# Reshaping a nanobody's interface with creatininase

The starting design was a 118-residue nanobody sitting against a largely helical patch of creatininase from Caldisericota.

Target sequence: METIKMSMAEIAEYLKTNSIIIIPIGAVEEHSKALPLGTDTLTTEAMAIELGKRTKRTVGPTISVGNCHSITFTFPGTMSISPVNIVNYLVDYLKSLYKDGFRRFLFVNGHGGNIAPLRCAIDTVVDVFENSRFSVGSWWLFEDLKDLYNNAGHAGRGEASMMLYLYPELVHKDMFTEEKRNIPYYYVSNDIVHQEITETGIINDGQESTAHLGRKLFEKSVEIYEKLLKELEE

Starting nanobody: QVQLVQSGGGLVQAGGSLRLSCAASVRNFGILIMGWYRQAPGKQRELVADIDDGGSTEYADSGKGRFTISRDNAKNTVYLQMNRLKPEDTAVYYCHALLAGGPAIDAWGQGTQVTVSS

Backbone model:
């Protein structure tokens, strides 16, 4: 039940007995030559929609552009909103929901650069929101999935497999490349990213990706999100 | 608007073999996950095998080592070769076509009866 497809009367009826909303947030970010710029958004939105369908809960408008200021911003097609502006956007997004009676917020996050802004936005509202619970899920961080993908890096096997499951037409299998680099314990300015971090934007390649692995990762992620929703409902 | 037309079922003695076929009326057959499911009376429909766009296969434990799924993308057809059939393999078998994203496809064939006599 995506809120952008519901009338004001339908939202009001939902809120009589429900206070849960699922909030998909992704990014428009370089994902090598093999995967589309919208990989984070497309996979995360699909997870949120399936979760909303199984649980009969609302899904808020997808937040399609994330924080990609470091590392990938220097590659063609990456769009980024600064971290501070994402925090302010998320606070207003949450306030818009809170005023109507939403009180249980599950973020379905598709991008690592969003984790810090999401935490900051939650910390900004916890002092003024009443009787509210917030959860952030990032599928590649779920412990139960780690045995399935030993290569969960950017544009890696896990993301490629999910895209092969969900949107195989958008995957350019002949463009998978291998770039294995150790990530240093420091950050670099964007002028030296291509020399010190990555030439192609890949931390791990998408070789050995399959739609079967993608389905397994997708299904298990949604199952974990169902458990998180149950914990929020009390 | 995907049609899946199945053939190849019937009655067979235990230990015998059958080959099921499923022809798909779809433009982009090669990107689909194709599969076979079965449903015995009073049971839920369960996966038997499926095969993805790259040819990766998955099998349910009940048929592993006896059943082989394959696809011919030039003919838009998926096959299930069933060997060493047992009475417990008796069920209606359904072909399945899946494309999870975009304009989604989640289509089923009409079903074909497989009966394994002792």
């Amino acid at each position: 039940m995506e809120t952008i497809k519901m009338s004001m009367a339908e939202i009001a009826e939902y809120l009589k007995t429900n206070s849960i909303i699922i909030i998909p947030i992704g990014a428009v970010e370089e994902h090598s030559k093999a995967l589309p710029l919208g990989t984070d958004t497309l996979t995360t939105e699909a997870m949120a929609i399936e979760l909303g369908k199984r649980t009969k809960r609302t899904v808020g408008p997808t937040i399609s552009v994330g924080n990609c200021h470091s590392i990938t911003f220097t590659f063609p097609g990456t769009m980024s909103i600064s971290p501070v502006n994402i925090v302010n956007y998320l606070v207003d997004y949450l306030k818009s929901l809170y005023k109507d009676g939403f009180r249980r917020f599950l973020f379905v996050n598709g991008h690592g650069g969003n984790i810090a802004p999401l935490r900051c936005a939650i910390d900004t509202v916890v002092d003024v929101f009443e009787n509210s619970r917030f959860s952030v899920g990032s599928w590649w961080l779920f412990e139960d999935l780690k045995d399935l993908y030993n290569n969960a890096g950017h544009a890696g096997r896990g993301e490629a497999s999910m895209m092969l499951y969900l949107y195989p037409e958008l995957v350019h299998k002949d463009m998978f490349t291998e770039e294995k680099r150790n990530i240093p314990y420091y950050y670099v300015s964007n002028d030296i990213v291509h020399q010190e971090i990555t030439e192609t934007g890949i931390i791990n390649d998408g070789q050995e990706s399959t739609a079967h692995l993608g389905r397994k990762l997708f299904e298990k992620s949604v199952e974990i999100y169902e458990k998180l929703l149950k914990e929020l409902e009390e | 608007q995907v049609q899946l037309v199945q053939s190849g079922g019937g009655l067979v003695q235990a230990g015998g073999s059958l080959r099921l076929s499923c022809a798909a009326s779809v433009r982009n057959f090669g990107i689909l996950i194709m599969g076979w499911y079965r449903q015995a009376p009073g049971k839920q429909r369960e996966l038997v095998a499926d095969i993805d766009d790259g040819g990766s296969t998955e099998y349910a434990d009940s048929g592993k080592g006896r059943f082989t799924i394959s696809r011919d993308n030039a003919k838009n057809t998926v096959y299930l070769q069933m060997n060493r059939l047992k009475p417990e393999d008796t069920a209606v078998y359904y072909c399945h076509a899946l494309l999870a994203g975009g304009p989604a496809i989640d289509a089923w064939g009409q079903g074909t009866q497989v009966t394994v006599s002792s």

Its acidic CDR2 faced the target's His212, Arg215 and Lys173, while CDR1 and CDR3 covered the more hydrophobic stretch from target Tyr165 to Pro168. Numbering is sequential along each chain, not by an antibody scheme. All structures and effects here were computed, so they are plausible predictions that no experiment has checked. Each variant was compared with its parent, the best design up to that point.

## 1. Ile51Tyr + Gly54Lys

In CDR2, Ile51 grazed target His212, and Gly54 grazed target Lys173. The mutations were predicted to destabilize the complex, and the variant could not be placed reliably. A new lysine may have been unwelcome near the target's own, though the bulky tyrosine could also have been responsible.

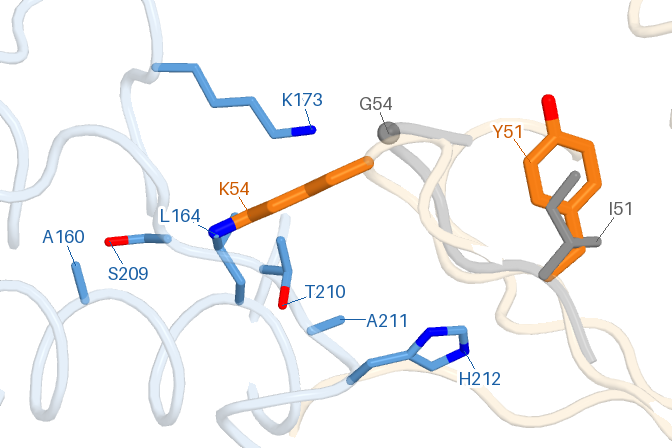
Ile51Tyr + Gly54Lys overlaid on the parent's pose near target Lys173 and His212, with old side chains gray, new ones orange and target residues blue. Each close-up shows one of several predicted models, with close polar atoms joined by dashes; the discussion ignores those that don't recur across predictions.

## 2. Asn28Tyr + Ile51Gln

Asn28 in CDR1 had no consistent partner, and Ile51 lay at the fringe of target His212. The predicted effect was negative, with no dependable binding geometry. Such sparse contacts did not explain the result.

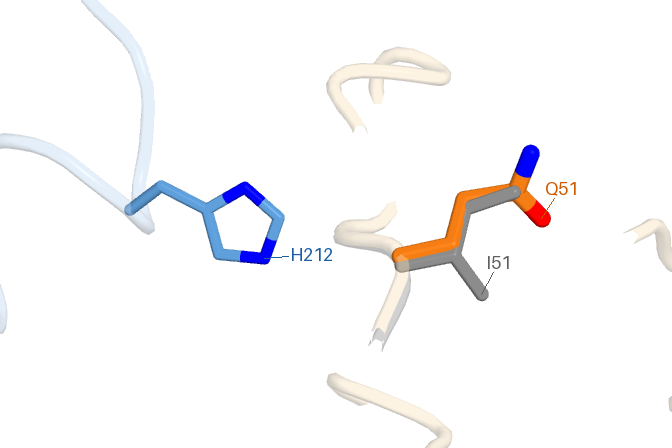
Ile51Gln beside target His212.

## 3. Leu99Phe + Gly101Pro

In CDR3, Leu99 rested on target Pro168, and Gly101 shared a backbone hydrogen bond with target Leu166. This pair was predicted to destabilize the complex, leaving its arrangement uncertain. Proline restricts the backbone and lacks an amide hydrogen, either of which could have disrupted that pairing.

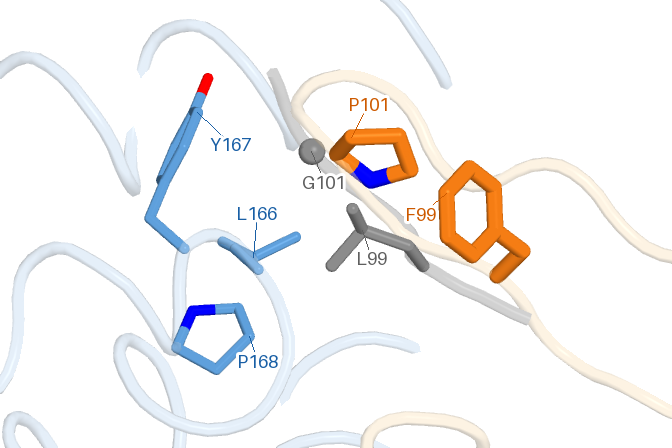
Leu99Phe + Gly101Pro near target Leu166, Tyr167 and Pro168.

## 4. Thr57Leu + Ala100Gly

Thr57 in CDR2 brushed target His212, while Ala100 in CDR3 lay against target Tyr165. The mutations were predicted to stabilize the complex greatly, and this variant became the parent.

Both new residues made only glancing contact. Elsewhere, binder Leu32 reached target Pro168, and binder Ile33 traded target Tyr165 for His212. Binder Asp52 gained a hydrogen bond to target Thr210, although it and Asp50 lost some packing. Glycine may have let the loops settle differently, but neither mutation was tested alone.

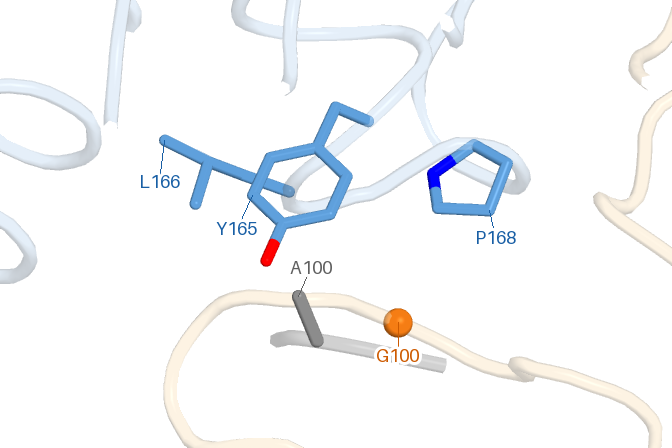
Ala100Gly beside target Tyr165, Leu166 and Pro168.

## 5. Ile33Leu + Gly102Ala

Binder Ile33 leaned on target Ala211 and His212, and Gly102 in CDR3 hydrogen-bonded to target Leu166, backbone to backbone. The predicted effect was strongly negative, and no clear placement emerged. Position 102 may have needed a conformation or a close approach that glycine allows more readily than alanine.

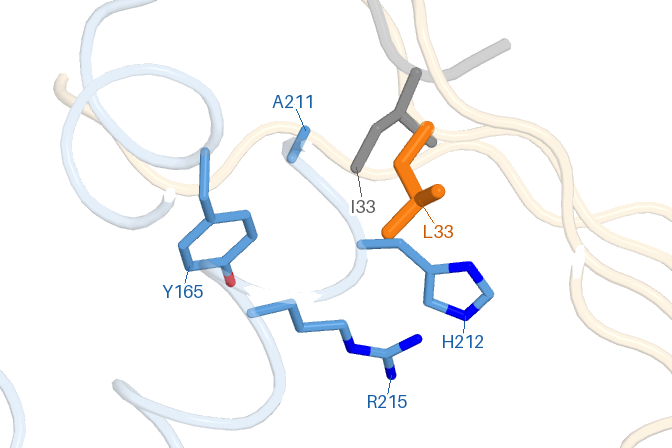
Ile33Leu among target Tyr165, Ala211, His212 and Arg215.

## 6. Ser56Gly + Gly101Ala + Gly102Ala

Binder Ser56 met target His212 through packing and hydrogen bonds. In CDR3, Gly101 bonded to the backbone of target Tyr165 and Leu166, and Gly102 to that of Leu166. A large destabilization was predicted, without a trustworthy structure. Gly102Ala, shared with the previous variant, was the natural suspect.

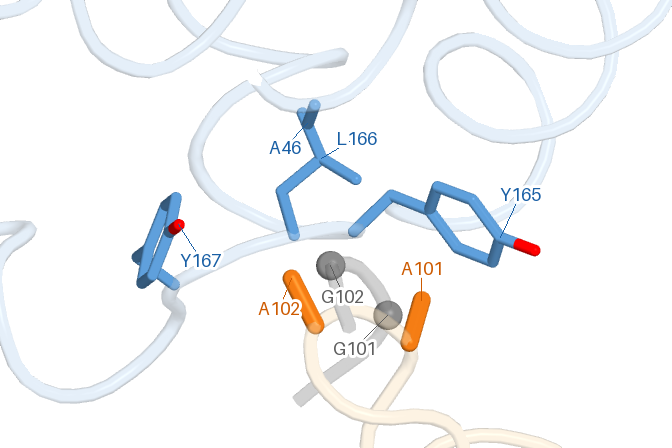
Gly101Ala + Gly102Ala along target Tyr165, Leu166 and Tyr167.

## 7. Ile33Leu + Gly101Ala + Ala104Gly

The parent's Ile33 contacted target Ala211 and His212, its Gly101 paired with the target backbone, and its Ala104 had no lasting contact. The predicted effect was positive, and all three mutations were carried forward.

Ala101 kept the backbone bonds and added packing against target Tyr165 and Leu166, plausibly by filling a small hydrophobic space. Leu33 retained only target His212, Gly104 stayed uninvolved, and binder Asp50 and Asp52 regained their lost packing. That Ile33Leu and Gly101Ala were accepted here strengthened the case against Gly102Ala.

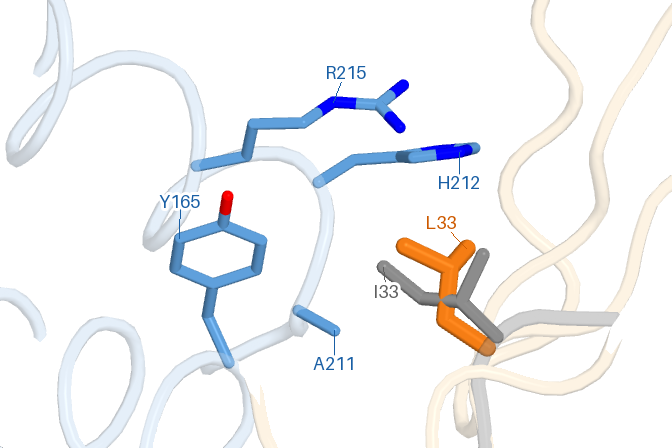
Ile33Leu with target Tyr165, Ala211, His212 and Arg215.

## 8. Gly100Ala + Ala101Asn

Binder Gly100 skimmed target Tyr165, Leu166 and Pro168, while Ala101 nestled against the first two. The mutations were predicted to destabilize the complex severely, and new contacts could not be assigned. With the backbones so close, the loop probably had little room for either enlargement.

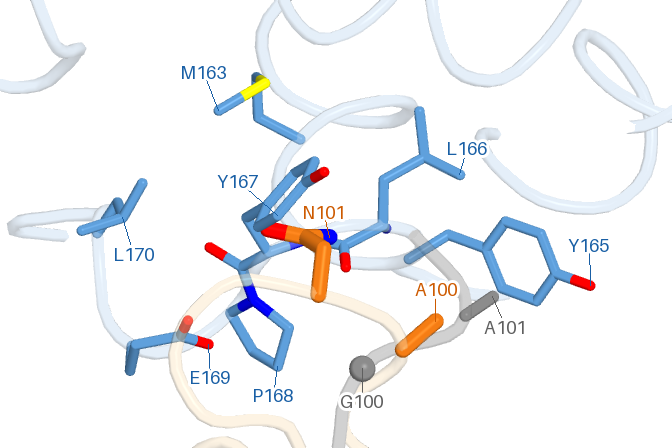
Gly100Ala + Ala101Asn overlaid on the parent's pose by target Tyr165, Leu166 and Pro168.

## 9. Asp50His + Ala101Asp

Asp50 in CDR2 hydrogen-bonded to target His212 and formed a salt bridge with target Arg215; binder Ala101 sat against target Tyr165 and Leu166. The prediction was strongly negative, with no settled orientation. Histidine removed the charge that complemented the arginine, and aspartate put a charge where a methyl group had fitted. Either could have been costly.

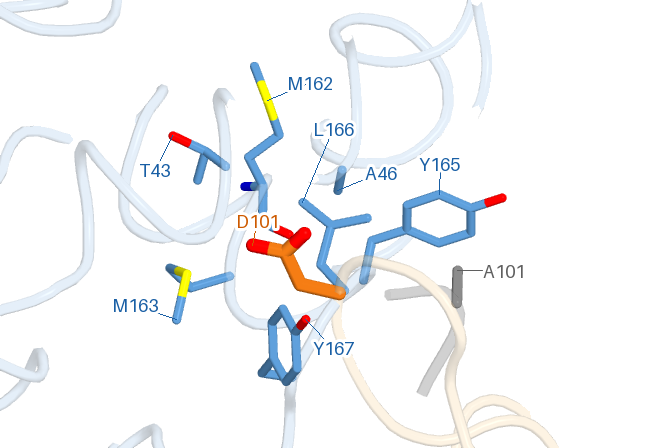
Ala101Asp overlaid on the parent's pose near target Tyr165, Leu166 and Tyr167.

## 10. Asp52Asn + Glu58Phe

Binder Asp52 hydrogen-bonded to target Thr210 and His212, while binder Glu58 lay against that histidine and paired with target Arg215. Marked destabilization was predicted, and the binding mode became unclear. Removing both carboxylates probably spoiled the polar network over this basic patch.

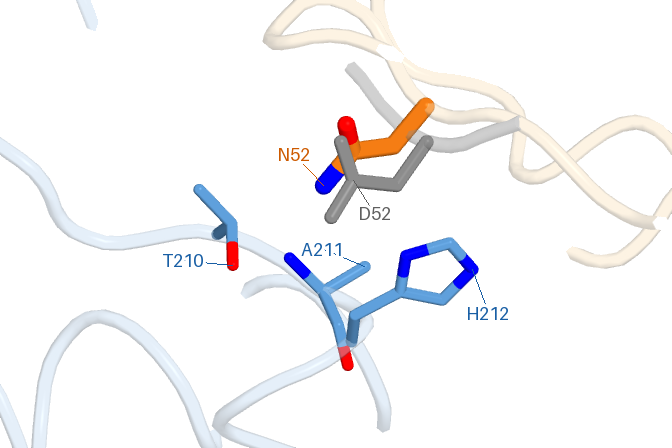
Asp52Asn overlaid on the parent's pose beside target Thr210, Ala211 and His212.

## 11. Leu32Gln + Gly100Leu

By now binder Leu32 only brushed target Pro168, as did Gly100, which also skirted target Tyr165 and Leu166. The predicted effect was large and negative, and gave no reliable interface. As in variant 8, a side chain at position 100 may have crowded the loop, though the polar glutamine could have contributed.

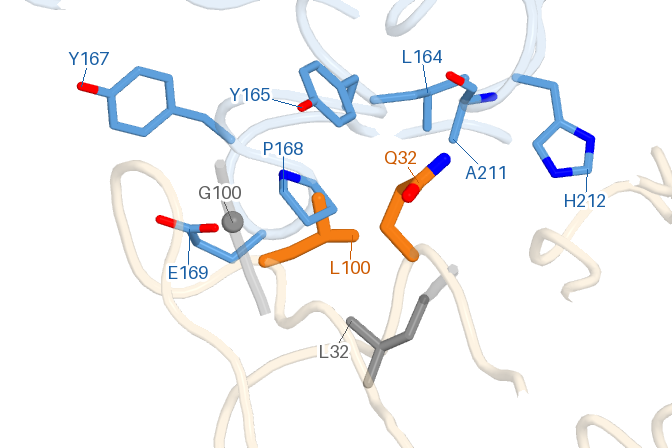
Leu32Gln + Gly100Leu overlaid on the parent's pose near target Tyr165 and Pro168.

## 12. Asp53Ser + Pro103Arg

Binder Asp53 engaged the target through packing with Leu164, a salt bridge to Lys173 and a hydrogen bond to the Ala211 backbone. Pro103 in CDR3 rested on target Tyr167. The pair was predicted to destabilize the complex substantially.

The nanobody shifted. Its Arg103 kept the tyrosine contact, bonded to the backbone of target Leu166 and formed a salt bridge with target Glu169. However, Ser53 made only marginal contacts, binder Asp50 lost its bridge to target Arg215, and binder Asp52 lost its bond to target Thr210. The CDR2 losses apparently outweighed what the arginine added.

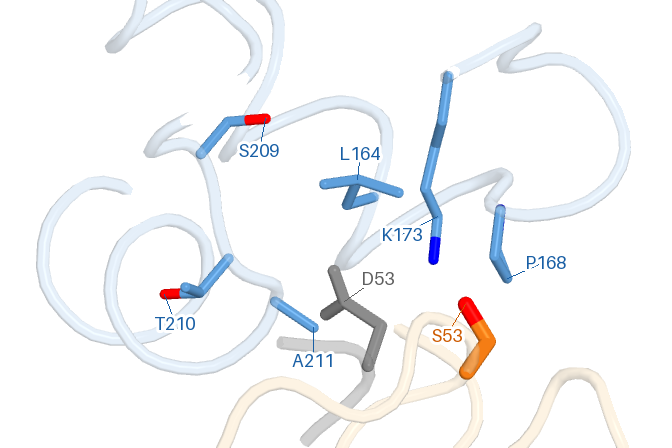
Asp53Ser near target Leu164, Pro168, Lys173 and Ala211.

## 13. Ser56Gly + Leu57Thr

Binder Ser56 held target His212 through both backbone and side chain, whereas Leu57, here returned to its original threonine, hardly reached it. The mutations were predicted to stabilize the complex, and the variant became the parent.

Gly56 kept the backbone hydrogen bond, and Thr57 remained peripheral. No new contact explained the gain, although glycine may have eased the CDR2 turn. The reversion also suggested that Leu57 had not been essential to variant 4.

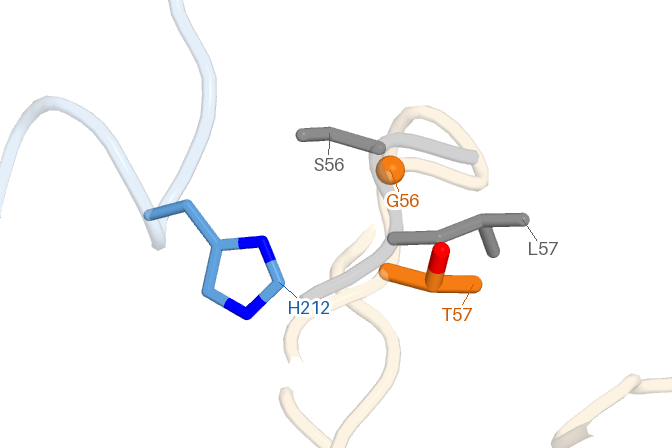
Ser56Gly + Leu57Thr beside target His212.

## 14. Asp53Trp + Gly102Ile

Binder Asp53 still linked target Leu164, Lys173 and Ala211, and binder Gly102 bonded to the backbone of target Leu166. A strongly negative effect was predicted, with no credible placement. Losing the salt bridge, or forcing a branched side chain into the backbone pairing, could each account for it.

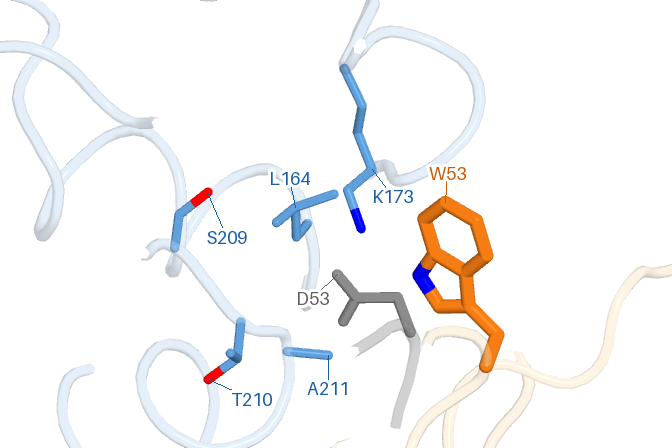
Asp53Trp near target Leu164, Lys173 and Ala211.

## 15. Leu33Ile + Glu58Leu + Gly100Ala

Binder Leu33 and Glu58 both contacted target His212, Glu58 also paired with target Arg215, and binder Gly100 lightly met target Tyr165, Leu166 and Pro168. The combination was predicted to destabilize the complex greatly, and its geometry was unresolved. The lost charge and the added methyl at position 100 were the likelier causes, since Ile33 had served in earlier parents.

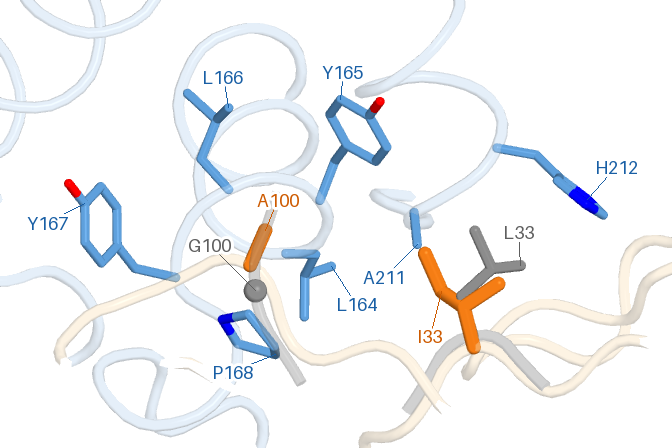
Leu33Ile + Gly100Ala overlaid on the parent's pose near target Tyr165, Pro168 and His212.

## The final design and what the target wants

Variant 13 was the best overall, with a confidently modelled interface and a large predicted stabilization over the start. It carried Ile33Leu + Ser56Gly + Ala100Gly + Gly101Ala + Ala104Gly.

Final nanobody: QVQLVQSGGGLVQAGGSLRLSCAASVRNFGILLMGWYRQAPGKQRELVADIDDGGGTEYADSGKGRFTISRDNAKNTVYLQMNRLKPEDTAVYYCHALLGAGPGIDAWGQGTQVTVSS

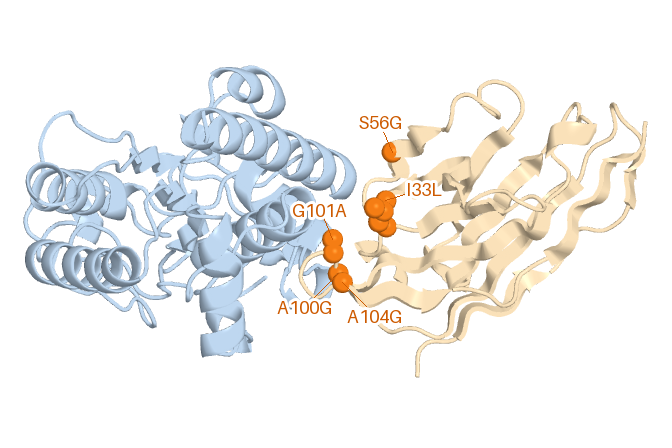
The final complex, with the target pale blue, the nanobody pale orange and side chains that differ from the start as orange spheres.

The predictions favor an acidic CDR2, with Asp50 and Glu58 facing target His212 and Arg215, Asp52 bonding to target Thr210 and His212, and Asp53 pairing with target Lys173. At binder position 56, a backbone hydrogen bond appears sufficient.

In CDR3 they favor small residues, Gly100, Ala101 and Gly102, which let the loop bond to the backbone of target Tyr165 and Leu166. Nonpolar binder side chains complete the interface: Ile31 and Leu32 on target Pro168, Leu33 on target His212, Leu98 on target Tyr165 and Pro103 on target Tyr167.

They argue against replacing the CDR2 acids or Ile51, and against enlarging that small CDR3 segment. Because mutations always came in groups, these single-position preferences remain inferences.